Engineer: The target is a Schlafen group 3-like DNA/RNA helicase domain-containing protein, possibly just one domain of it. Its site combines helices and loops, with hydrophobic side chains lying among charged ones.

The target sequence is: MPVFLLDQYQVVRPGEMGSVPESEAAGGARGLQVRHVDLNAQFRAGGSSTYIDWVLRLLGLRGDGPVEWRDEPSFTVEVVESPAEMEARLNARMAAGYGARMTAGYCWPWSDPRADGSLVADVQIGSWSRPWNLKSERSVGGAPPSSLWATDPAGFGQVGCVYTAQGFEYDWNGVIIGPDLVWRGDRWVARREFNRDPEYRSRASVDDARFDRLVRHVYKVLLTRGMVGTVLYSADEETRAMLLEISAVTPQEARF

The starting minibinder, 63 residues long, is: SEELKYELIGAYRKLTFEINFALSFFEDFGGLVDIKDREFNRDLIIKKLDNFIKVYDEYIKEQ

In silico complex, binder last:
Amino acid sequence: MPVFLLDQYQVVRPGEMGSVPESEAAGGARGLQVRHVDLNAQFRAGGSSTYIDWVLRLLGLRGDGPVEWRDEPSFTVEVVESPAEMEARLNARMAAGYGARMTAGYCWPWSDPRADGSLVADVQIGSWSRPWNLKSERSVGGAPPSSLWATDPAGFGQVGCVYTAQGFEYDWNGVIIGPDLVWRGDRWVARREFNRDPEYRSRASVDDARFDRLVRHVYKVLLTRGMVGTVLYSADEETRAMLLEISAVTPQEARF
Amino acid sequence: SEELKYELIGAYRKLTFEINFALSFFEDFGGLVDIKDREFNRDLIIKKLDNFIKVYDEYIKEQ
């Protein structure tokens, strides 16, 4: 909350959430403070060290590439074949009392609200579309500001970008891997032409090799918001097939 | 003003993002990071810090 920021000339906690919302309602993240915050923000934020290692291998940041995931009592990975299925599963988890949000790679424009306060559904996948979270720190049209995106129930209908989602942790995390990172044969291919992040636009400051490293890191951040489970979808068919192959449970066989 | 208060929250969040993103980026890529990666991330942090200080100064001046 802004009150805590203004009353303190000290390192501000990245979670920005009270203690109650840090695991359930807010998906609260810890980090950036003193020694324990740095350790919590990265290593333990994903809820499972096995899952964090799996994510790093998946993205080619560790080891010899993706490995099979096997569900464990502390963490579940699900792969779905549509964003509508992702949304339905996350809604069911919210109805059961878990915190849940959807996130995506920055592959669509991030529009300001319309003049009448309605949001533009920029994130489009086939017939499914949803707006991004608000850029503003002020509520518009019933949508929460970005600082409350994961804690306010009205935030569920807005897809989180990395700039907002990094500040939160919550129980169940939906990750839409967009067309800017796709699996081809035996490796990931970063595709700059499908990324819409203005900070990555300049080839002079972000050459192709740096873009590859940055975009993999964006997905690492997005993949590590969930404390008990991750739901994955890729907009790319070959990528989705690879993810289905390495998951312990296929969406069709799992039947929730 | 309430407007400046929300702008200050926004500036803080953008700065915090860049710091966290840079730290985890260097942790994940370690020896693959070159001098230009360090400069890129550092320059983004400086940009967000300068903006935070600007908004902070305006907010405090109003108080």

Analyst: The binder has two helices joined by a loop. Every structure and binding effect we discuss is computed, with no experiment behind it.

Engineer: Start with binder Leu8 to Trp and Asp37 to Asn. Leu8, in the first helix, has no steady contact, while Asp37, in the second, forms salt bridges with target Arg210 and Arg213. Summarise the consequence for binding.

Analyst: Greatly reduced predicted binding, with no reliable placement of the binder. Losing the charge that pairs with those arginines is a plausible cause, though the bulky tryptophan may contribute.

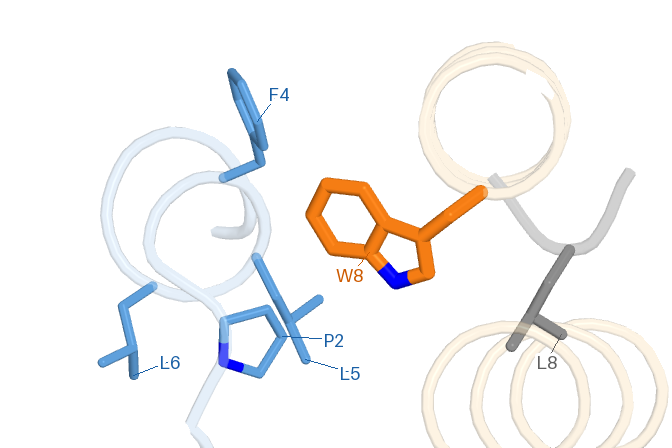
Leu8 to Trp, with the old side chain gray, the new one orange, and target Pro2, Phe4, Leu5 and Leu6 blue. Throughout, dashed lines are the polar contacts of just the one model drawn; the description keeps to bonds found in a majority of the models.

Engineer: Explain what Phe17 to Lys, Phe21 to Glu, Glu27 to Gln and Asp37 to Asn do. In the first helix, Phe17 lies against target Val162, Tyr163 and Gln166, and Phe21 against His217, Val218 and Val221. Glu27 has no lasting partner, and Asp37 has its arginines.

Analyst: They severely impair modelled binding, and no dependable complex emerges. Burying charges against valines is probably costly, but the edits aren't separated. The start remains the running best.

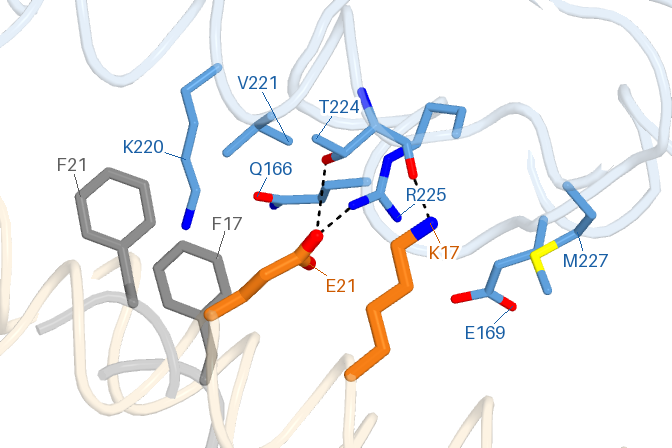
Phe21 to Glu and Phe17 to Lys, with target Gln166, Lys220 and Val221.

Engineer: Would Tyr6 to Phe with Thr16 to Ser strengthen the grip? Tyr6 rests on target loop residues Glu137 and Arg138, and Thr16 makes no regular contact.

Analyst: No, predicted binding stays roughly where it was, so neither is kept. The binder shifts, Ser16 grazes target Gln166, and Phe6 retains the same packing, suggesting that the tyrosine hydroxyl adds little.

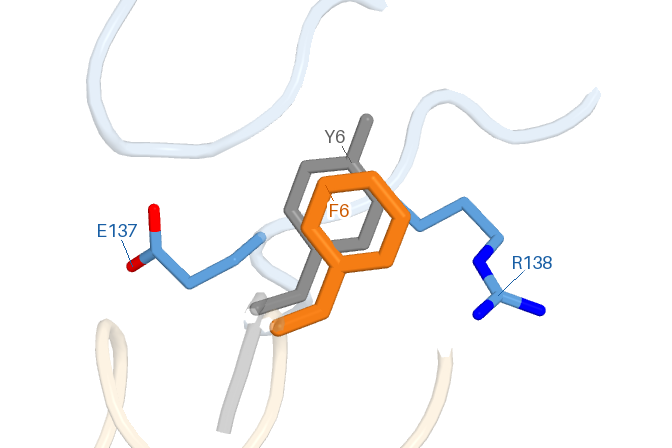
Tyr6 to Phe, with target Glu137 and Arg138.

Engineer: Binder Ile19 and Arg38, on different helices, have no consistent target contact. After Ile19 to Val and Arg38 to Tyr, how well does it bind?

Analyst: Better than before, the prediction says, and this becomes the running best. The binder shifts, but neither new residue engages the target steadily, so the contacts don't explain the gain.

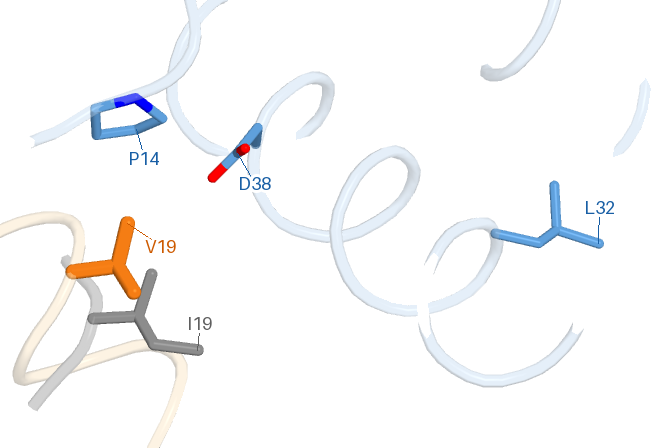
Ile19 to Val, with target Pro14, Leu32 and Asp38.

Engineer: Do Phe21 to Glu, Lys36 to Leu, Leu44 to Gln and Lys48 to Gly cost us anything? Phe21 sits on target His217, Val218 and Val221. Lys36 only brushes target Arg210, and Leu44 and Lys48 brush Glu199.

Analyst: Yes, much of the predicted binding is lost, along with any trustworthy pose. A carboxylate in the hydrophobic patch is again the suspect, although glycine could also loosen the second helix.

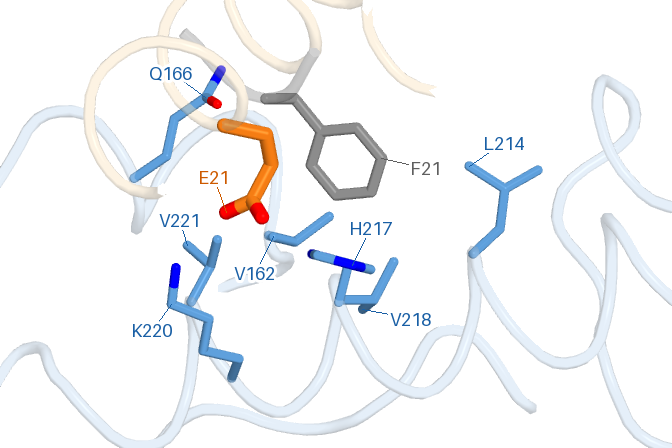
Phe21 to Glu, with target His217, Val218 and Val221.

Engineer: Summarise the effect of Phe21 to Ile, at that same patch, with Leu32 to Gln. Leu32 is in the binder's loop and just reaches target Arg213.

Analyst: Sharply reduced computed binding. Ile21 meets target Leu214, His217 and Val218 but loses Val221 and a backbone hydrogen bond to Gln166. Gln32 has no stable contact, and binder Phe25 slips off target Leu214. Hydrophobicity alone may be insufficient at position 21, since isoleucine lacks the ring's reach.

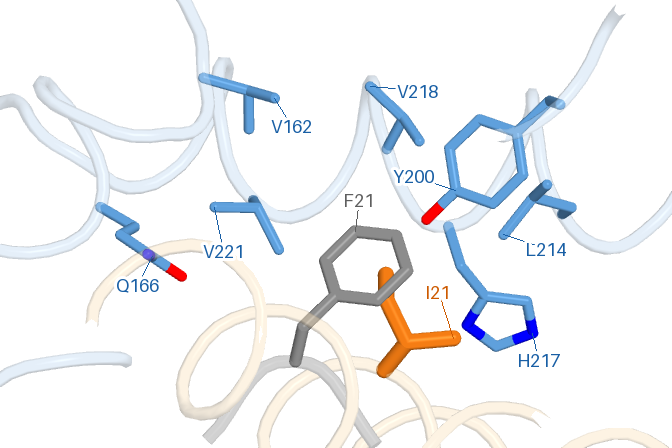
Phe21 to Ile, with target Leu214, His217, Val218 and Val221.

Engineer: Explain what Phe25 to Met and Leu44 to Phe do. Phe25, late in the first helix, covers target Arg213, Leu214 and His217, while Leu44 skims Glu199.

Analyst: They badly impair predicted binding. Met25 keeps target Leu214 and His217 but gives up Arg213, and Phe44 only grazes Glu199 and Tyr200. Binder Asp34 loses its salt bridge to target Arg210, though polar contacts form elsewhere. The flat ring at 25 may help seat the binder along this helix.

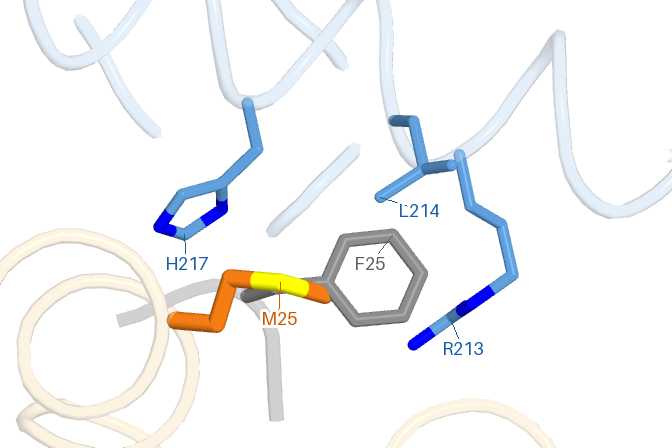
Phe25 to Met, with target Arg213, Leu214 and His217.

Engineer: Would Tyr12 to Phe, Glu18 to Arg, Leu32 to Phe and Leu44 to His strengthen the grip? The old residues lightly touch target Val34, Tyr163, Arg213 and Glu199, respectively.

Analyst: No, the modelled grip weakens. Phe12 settles on target Met1, Arg18 brushes Tyr163 and Glu199, His44 hydrogen-bonds to Glu199, and Phe32 finds no steady partner. Meanwhile binder Phe21 leaves target Val221, and binder Lys47 loses its salt bridge to Glu199. Those losses may outweigh the peripheral gains.

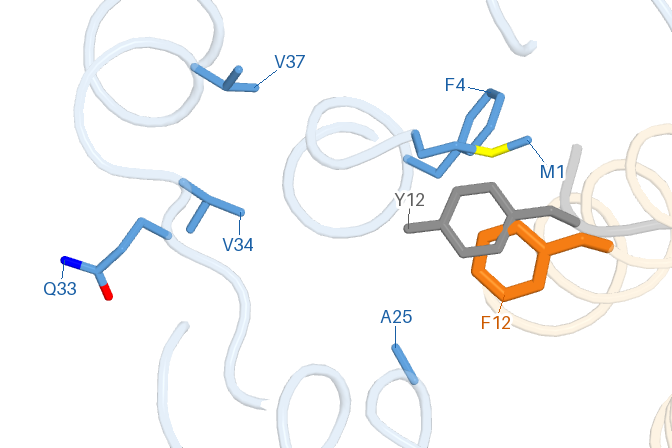
Tyr12 to Phe, with target Met1, Phe4 and Val34.

Engineer: Next come Phe21 to Met and Asp28 to Gln. Phe21 occupies its usual patch. Asp28 lies against target Leu61, hydrogen-bonds to His217 and forms a salt bridge with Lys220. How well does this variant bind?

Analyst: Far less well, by prediction. Met21 reaches target His217 and Val221 but misses Val218. Gln28 hydrogen-bonds to target Lys220 and the Leu61 backbone, giving up the salt bridge and the His217 bond. The missing ring, the missing charge or both could be responsible.

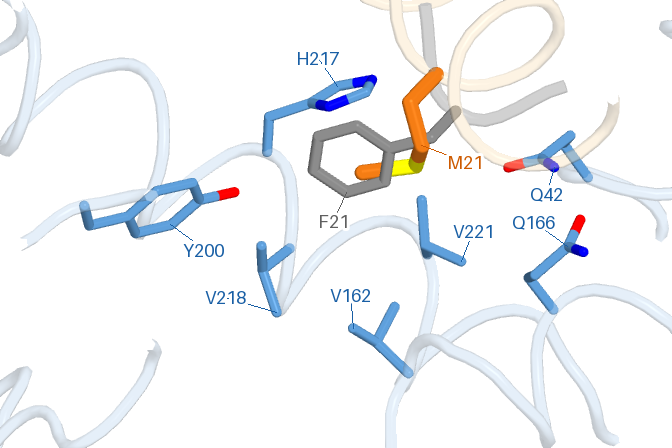
Phe21 to Met, with target His217, Val218 and Val221.

Engineer: Do Leu23 to Val, Phe29 to Trp, Leu32 to Gln and Phe40 to Tyr cost us anything? Leu23 has no regular contact. Phe29 rests on target Leu61 and Arg213, Leu32 grazes Arg213, and Phe40, in the second helix, meets Tyr200, Ser205, Val206, Arg210 and Leu214.

Analyst: No, predicted binding improves, and all four join the running best. Trp29 keeps the old packing, adds target Arg216 and hydrogen-bonds to the Arg213 backbone. Tyr40 retains its neighbours except Tyr200, and Gln32 brushes target Leu61 and Arg213. Tryptophan's larger ring and NH donor offer a likely explanation, though its share isn't isolated.

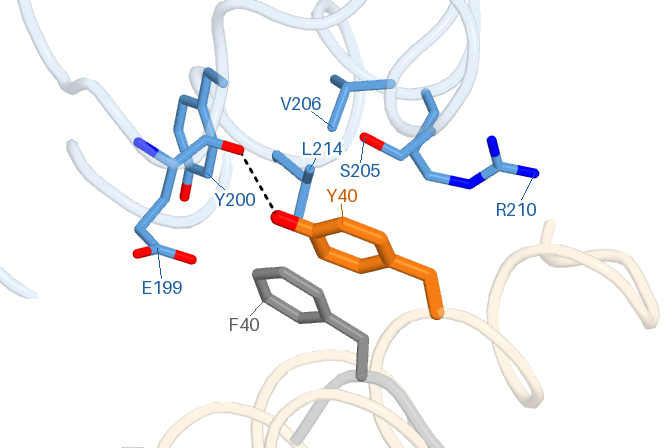
Phe40 to Tyr, with target Ser205, Val206, Arg210 and Leu214.

Engineer: Summarise the consequence of Phe17 to Val, Ser24 to Thr, Trp29 to Lys and Tyr56 to Met. Phe17 contacts target Val162, Tyr163 and Gln166, Ser24 hydrogen-bonds to His217, Trp29 sits as you describe, and Tyr56 has no steady partner.

Analyst: Greatly reduced computed binding, without a credible bound arrangement. Removing the rings at 17 and 29 probably sacrifices packing, and Lys29 would bring positive charge near the target's arginines.

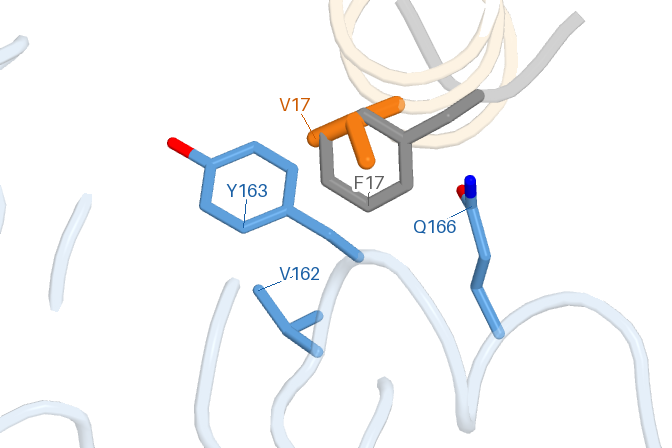
Phe17 to Val, with target Val162, Tyr163 and Gln166.

Engineer: Explain what Arg13 to Tyr and Tyr40 to Lys do. Arg13, in the first helix, forms a salt bridge with target Glu137 and touches Ser147. Tyr40 lies on target Ser205, Val206, Arg210 and Leu214.

Analyst: They heavily impair predicted binding, and the binder docks differently. Tyr13 meets target Gln166 and Gly167, while Lys40 pairs with Asp207 and leans on Arg210. These contacts apparently can't replace the Glu137 salt bridge and the broad aromatic packing at 40.

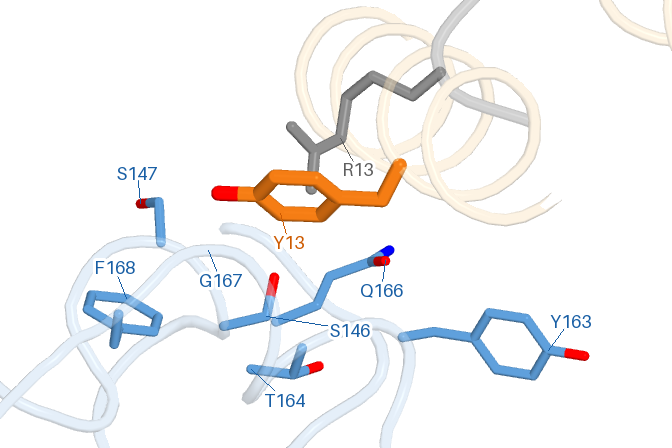
Arg13 to Tyr, with target Ser147, Gln166 and Gly167.

Engineer: Would Leu49 to Gln and Tyr56 to Val strengthen the grip? Both sit in the second helix without lasting target contacts.

Analyst: No, expected binding is about the same, and the running best stands. Gln49 just reaches target Val3 and Val56 stays unengaged, consistent with positions outside the main interface.

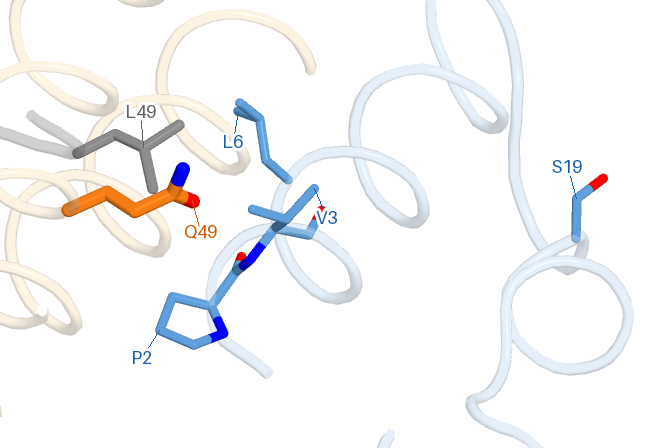
Leu49 to Gln, with target Pro2, Val3 and Leu6.

Engineer: Binder Glu2 skims target Arg138, and Phe17 spans target Val162, Tyr163 and Gln166. After Glu2 to Asp and Phe17 to Ile, how well does it bind?

Analyst: Less well than before, as modelled. Asp2 still skims Arg138, but Ile17 holds only Tyr163. That shrunken contact points to the lost ring as the likelier cause.

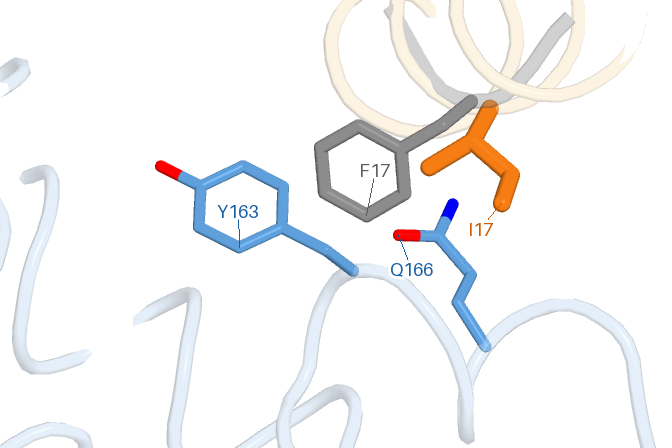
Phe17 to Ile, with the old binder laid onto the new pose beside target Tyr163 and Gln166.

Engineer: Do Val23 to Tyr, Asp28 to Asn, Trp29 to Leu and Asp34 to Gln cost us anything? Val23 has no steady contact. Asp28 engages target Leu56, Leu61, His217 and Lys220, and Trp29 covers Leu61, Arg213 and Arg216. Asp34, in the binder's loop, pairs with Arg210 and Arg213.

Analyst: Yes, the predicted loss is large. Asn28 hydrogen-bonds to target Lys220 and Gln34 rests on Arg213, but their salt bridges are gone. Leu29 loses target Arg216 and the backbone bond to Arg213, while Tyr23 merely grazes Phe43. Neutral amides probably suit this basic surface poorly, and the smaller residue at 29 may add to the loss.

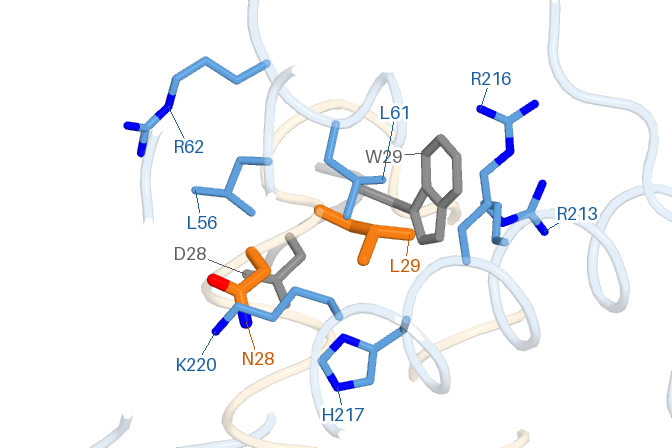
Asp28 to Asn and Trp29 to Leu, with target Leu61, Arg213, Arg216, His217 and Lys220.

Engineer: Summarise the effect of Val19 to Ile, Leu44 to Glu, Lys47 to Gln and Tyr56 to Ile. Leu44 and Lys47 faintly touch target Glu199, and the others have no consistent contact.

Analyst: Essentially unaltered predicted binding, so none is carried forward. Glu44 gains a salt bridge with target Arg203 but sits near the like-charged Glu199, and those effects may cancel. The other new residues make no steady contact.

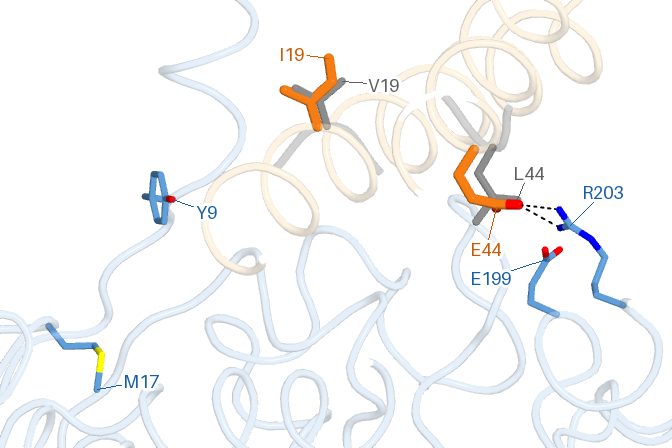
Leu44 to Glu and Val19 to Ile, with target Tyr9, Met17, Glu199 and Arg203.

Engineer: Explain what Gly10 to Ser, Tyr12 to His, Phe21 to Leu and Glu27 to Ser do. Gly10 brushes target Glu137, Phe21 sits on His217, Val218 and Val221, and the other two lack regular partners.

Analyst: They severely impair computed binding, leaving the binder's placement uncertain. There are no contacts to interpret, but the result fits the other variants that remove the Phe21 ring.

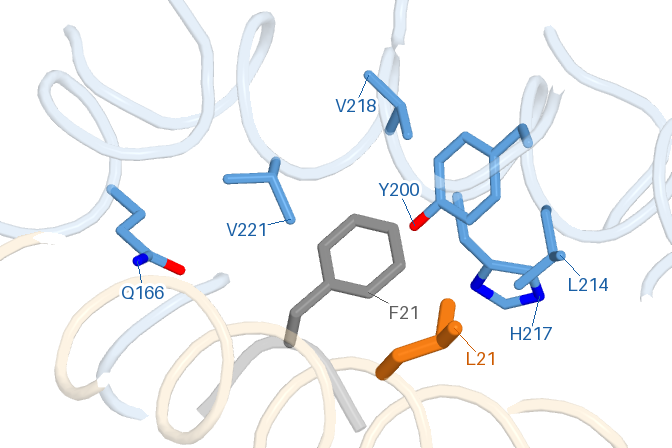
Phe21 to Leu, with target His217, Val218 and Val221.

Engineer: Would Ser24 to Glu, Phe26 to Ala, Gln32 to Glu and Lys36 to Gly strengthen the grip? Ser24 hydrogen-bonds to target His217, Gln32 grazes Leu61 and Arg213, Lys36 grazes Arg210, and Phe26 has no lasting contact.

Analyst: No, predicted binding stays about level, and the edits aren't kept. Glu24 forms salt bridges with target Arg44 and Lys220, and Gly36 makes a backbone hydrogen bond with Arg210. Glu32 skims target Arg213, and Ala26 remains unengaged. The new charge pairs may only repay the cost of shedding water, or other edits may offset them.

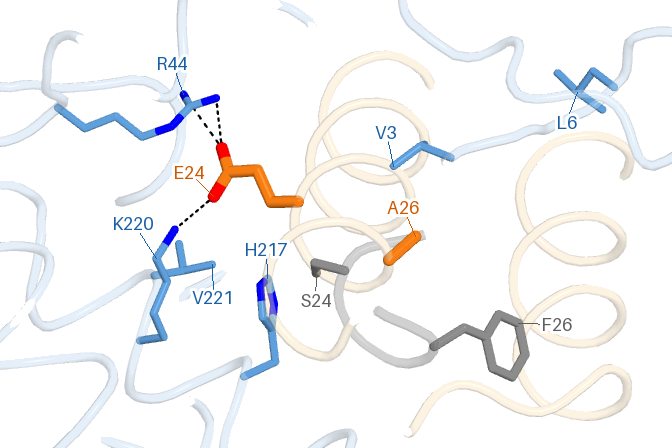
Ser24 to Glu and Phe26 to Ala, with target Arg44, His217 and Lys220.

Engineer: Which design comes out best overall?

Analyst: The one combining Ile19 to Val, Leu23 to Val, Phe29 to Trp, Leu32 to Gln, Arg38 to Tyr and Phe40 to Tyr. It is predicted to bind better than the start, with a confidently modelled interface.

Its sequence is: SEELKYELIGAYRKLTFEVNFAVSFFEDWGGQVDIKDYEYNRDLIIKKLDNFIKVYDEYIKEQ

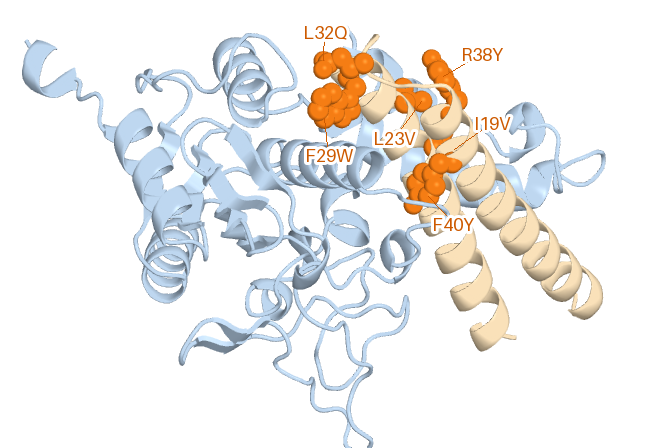
The whole final complex, with the target pale blue, the binder pale orange and side chains that differ from the start as orange spheres.

Engineer: So what does this target want from a binder?

Analyst: The predictions favor an aromatic face on the first helix: Phe17 against target Val162, Tyr163 and Gln166, Phe21 against His217, Val218 and Val221, Phe25 against Arg213, Leu214 and His217, and Trp29 against Leu61, Arg213 and Arg216. A ring at binder position 40 extends that face to target Val206 and Arg210.

Around it they favor complementary charges, with binder Arg13 facing target Glu137, binder Asp28 facing Lys220, and binder Asp34 and Asp37 facing Arg210 and Arg213.

They argue against swapping those rings for aliphatic or charged side chains, most consistently at 21, and against neutralising the aspartates. Binder positions 6, 49 and 56 look more tolerant, while extra salt bridges from 24 or 44 bring no clear predicted gain. Because every variant combines edits, each of these preferences remains an inference.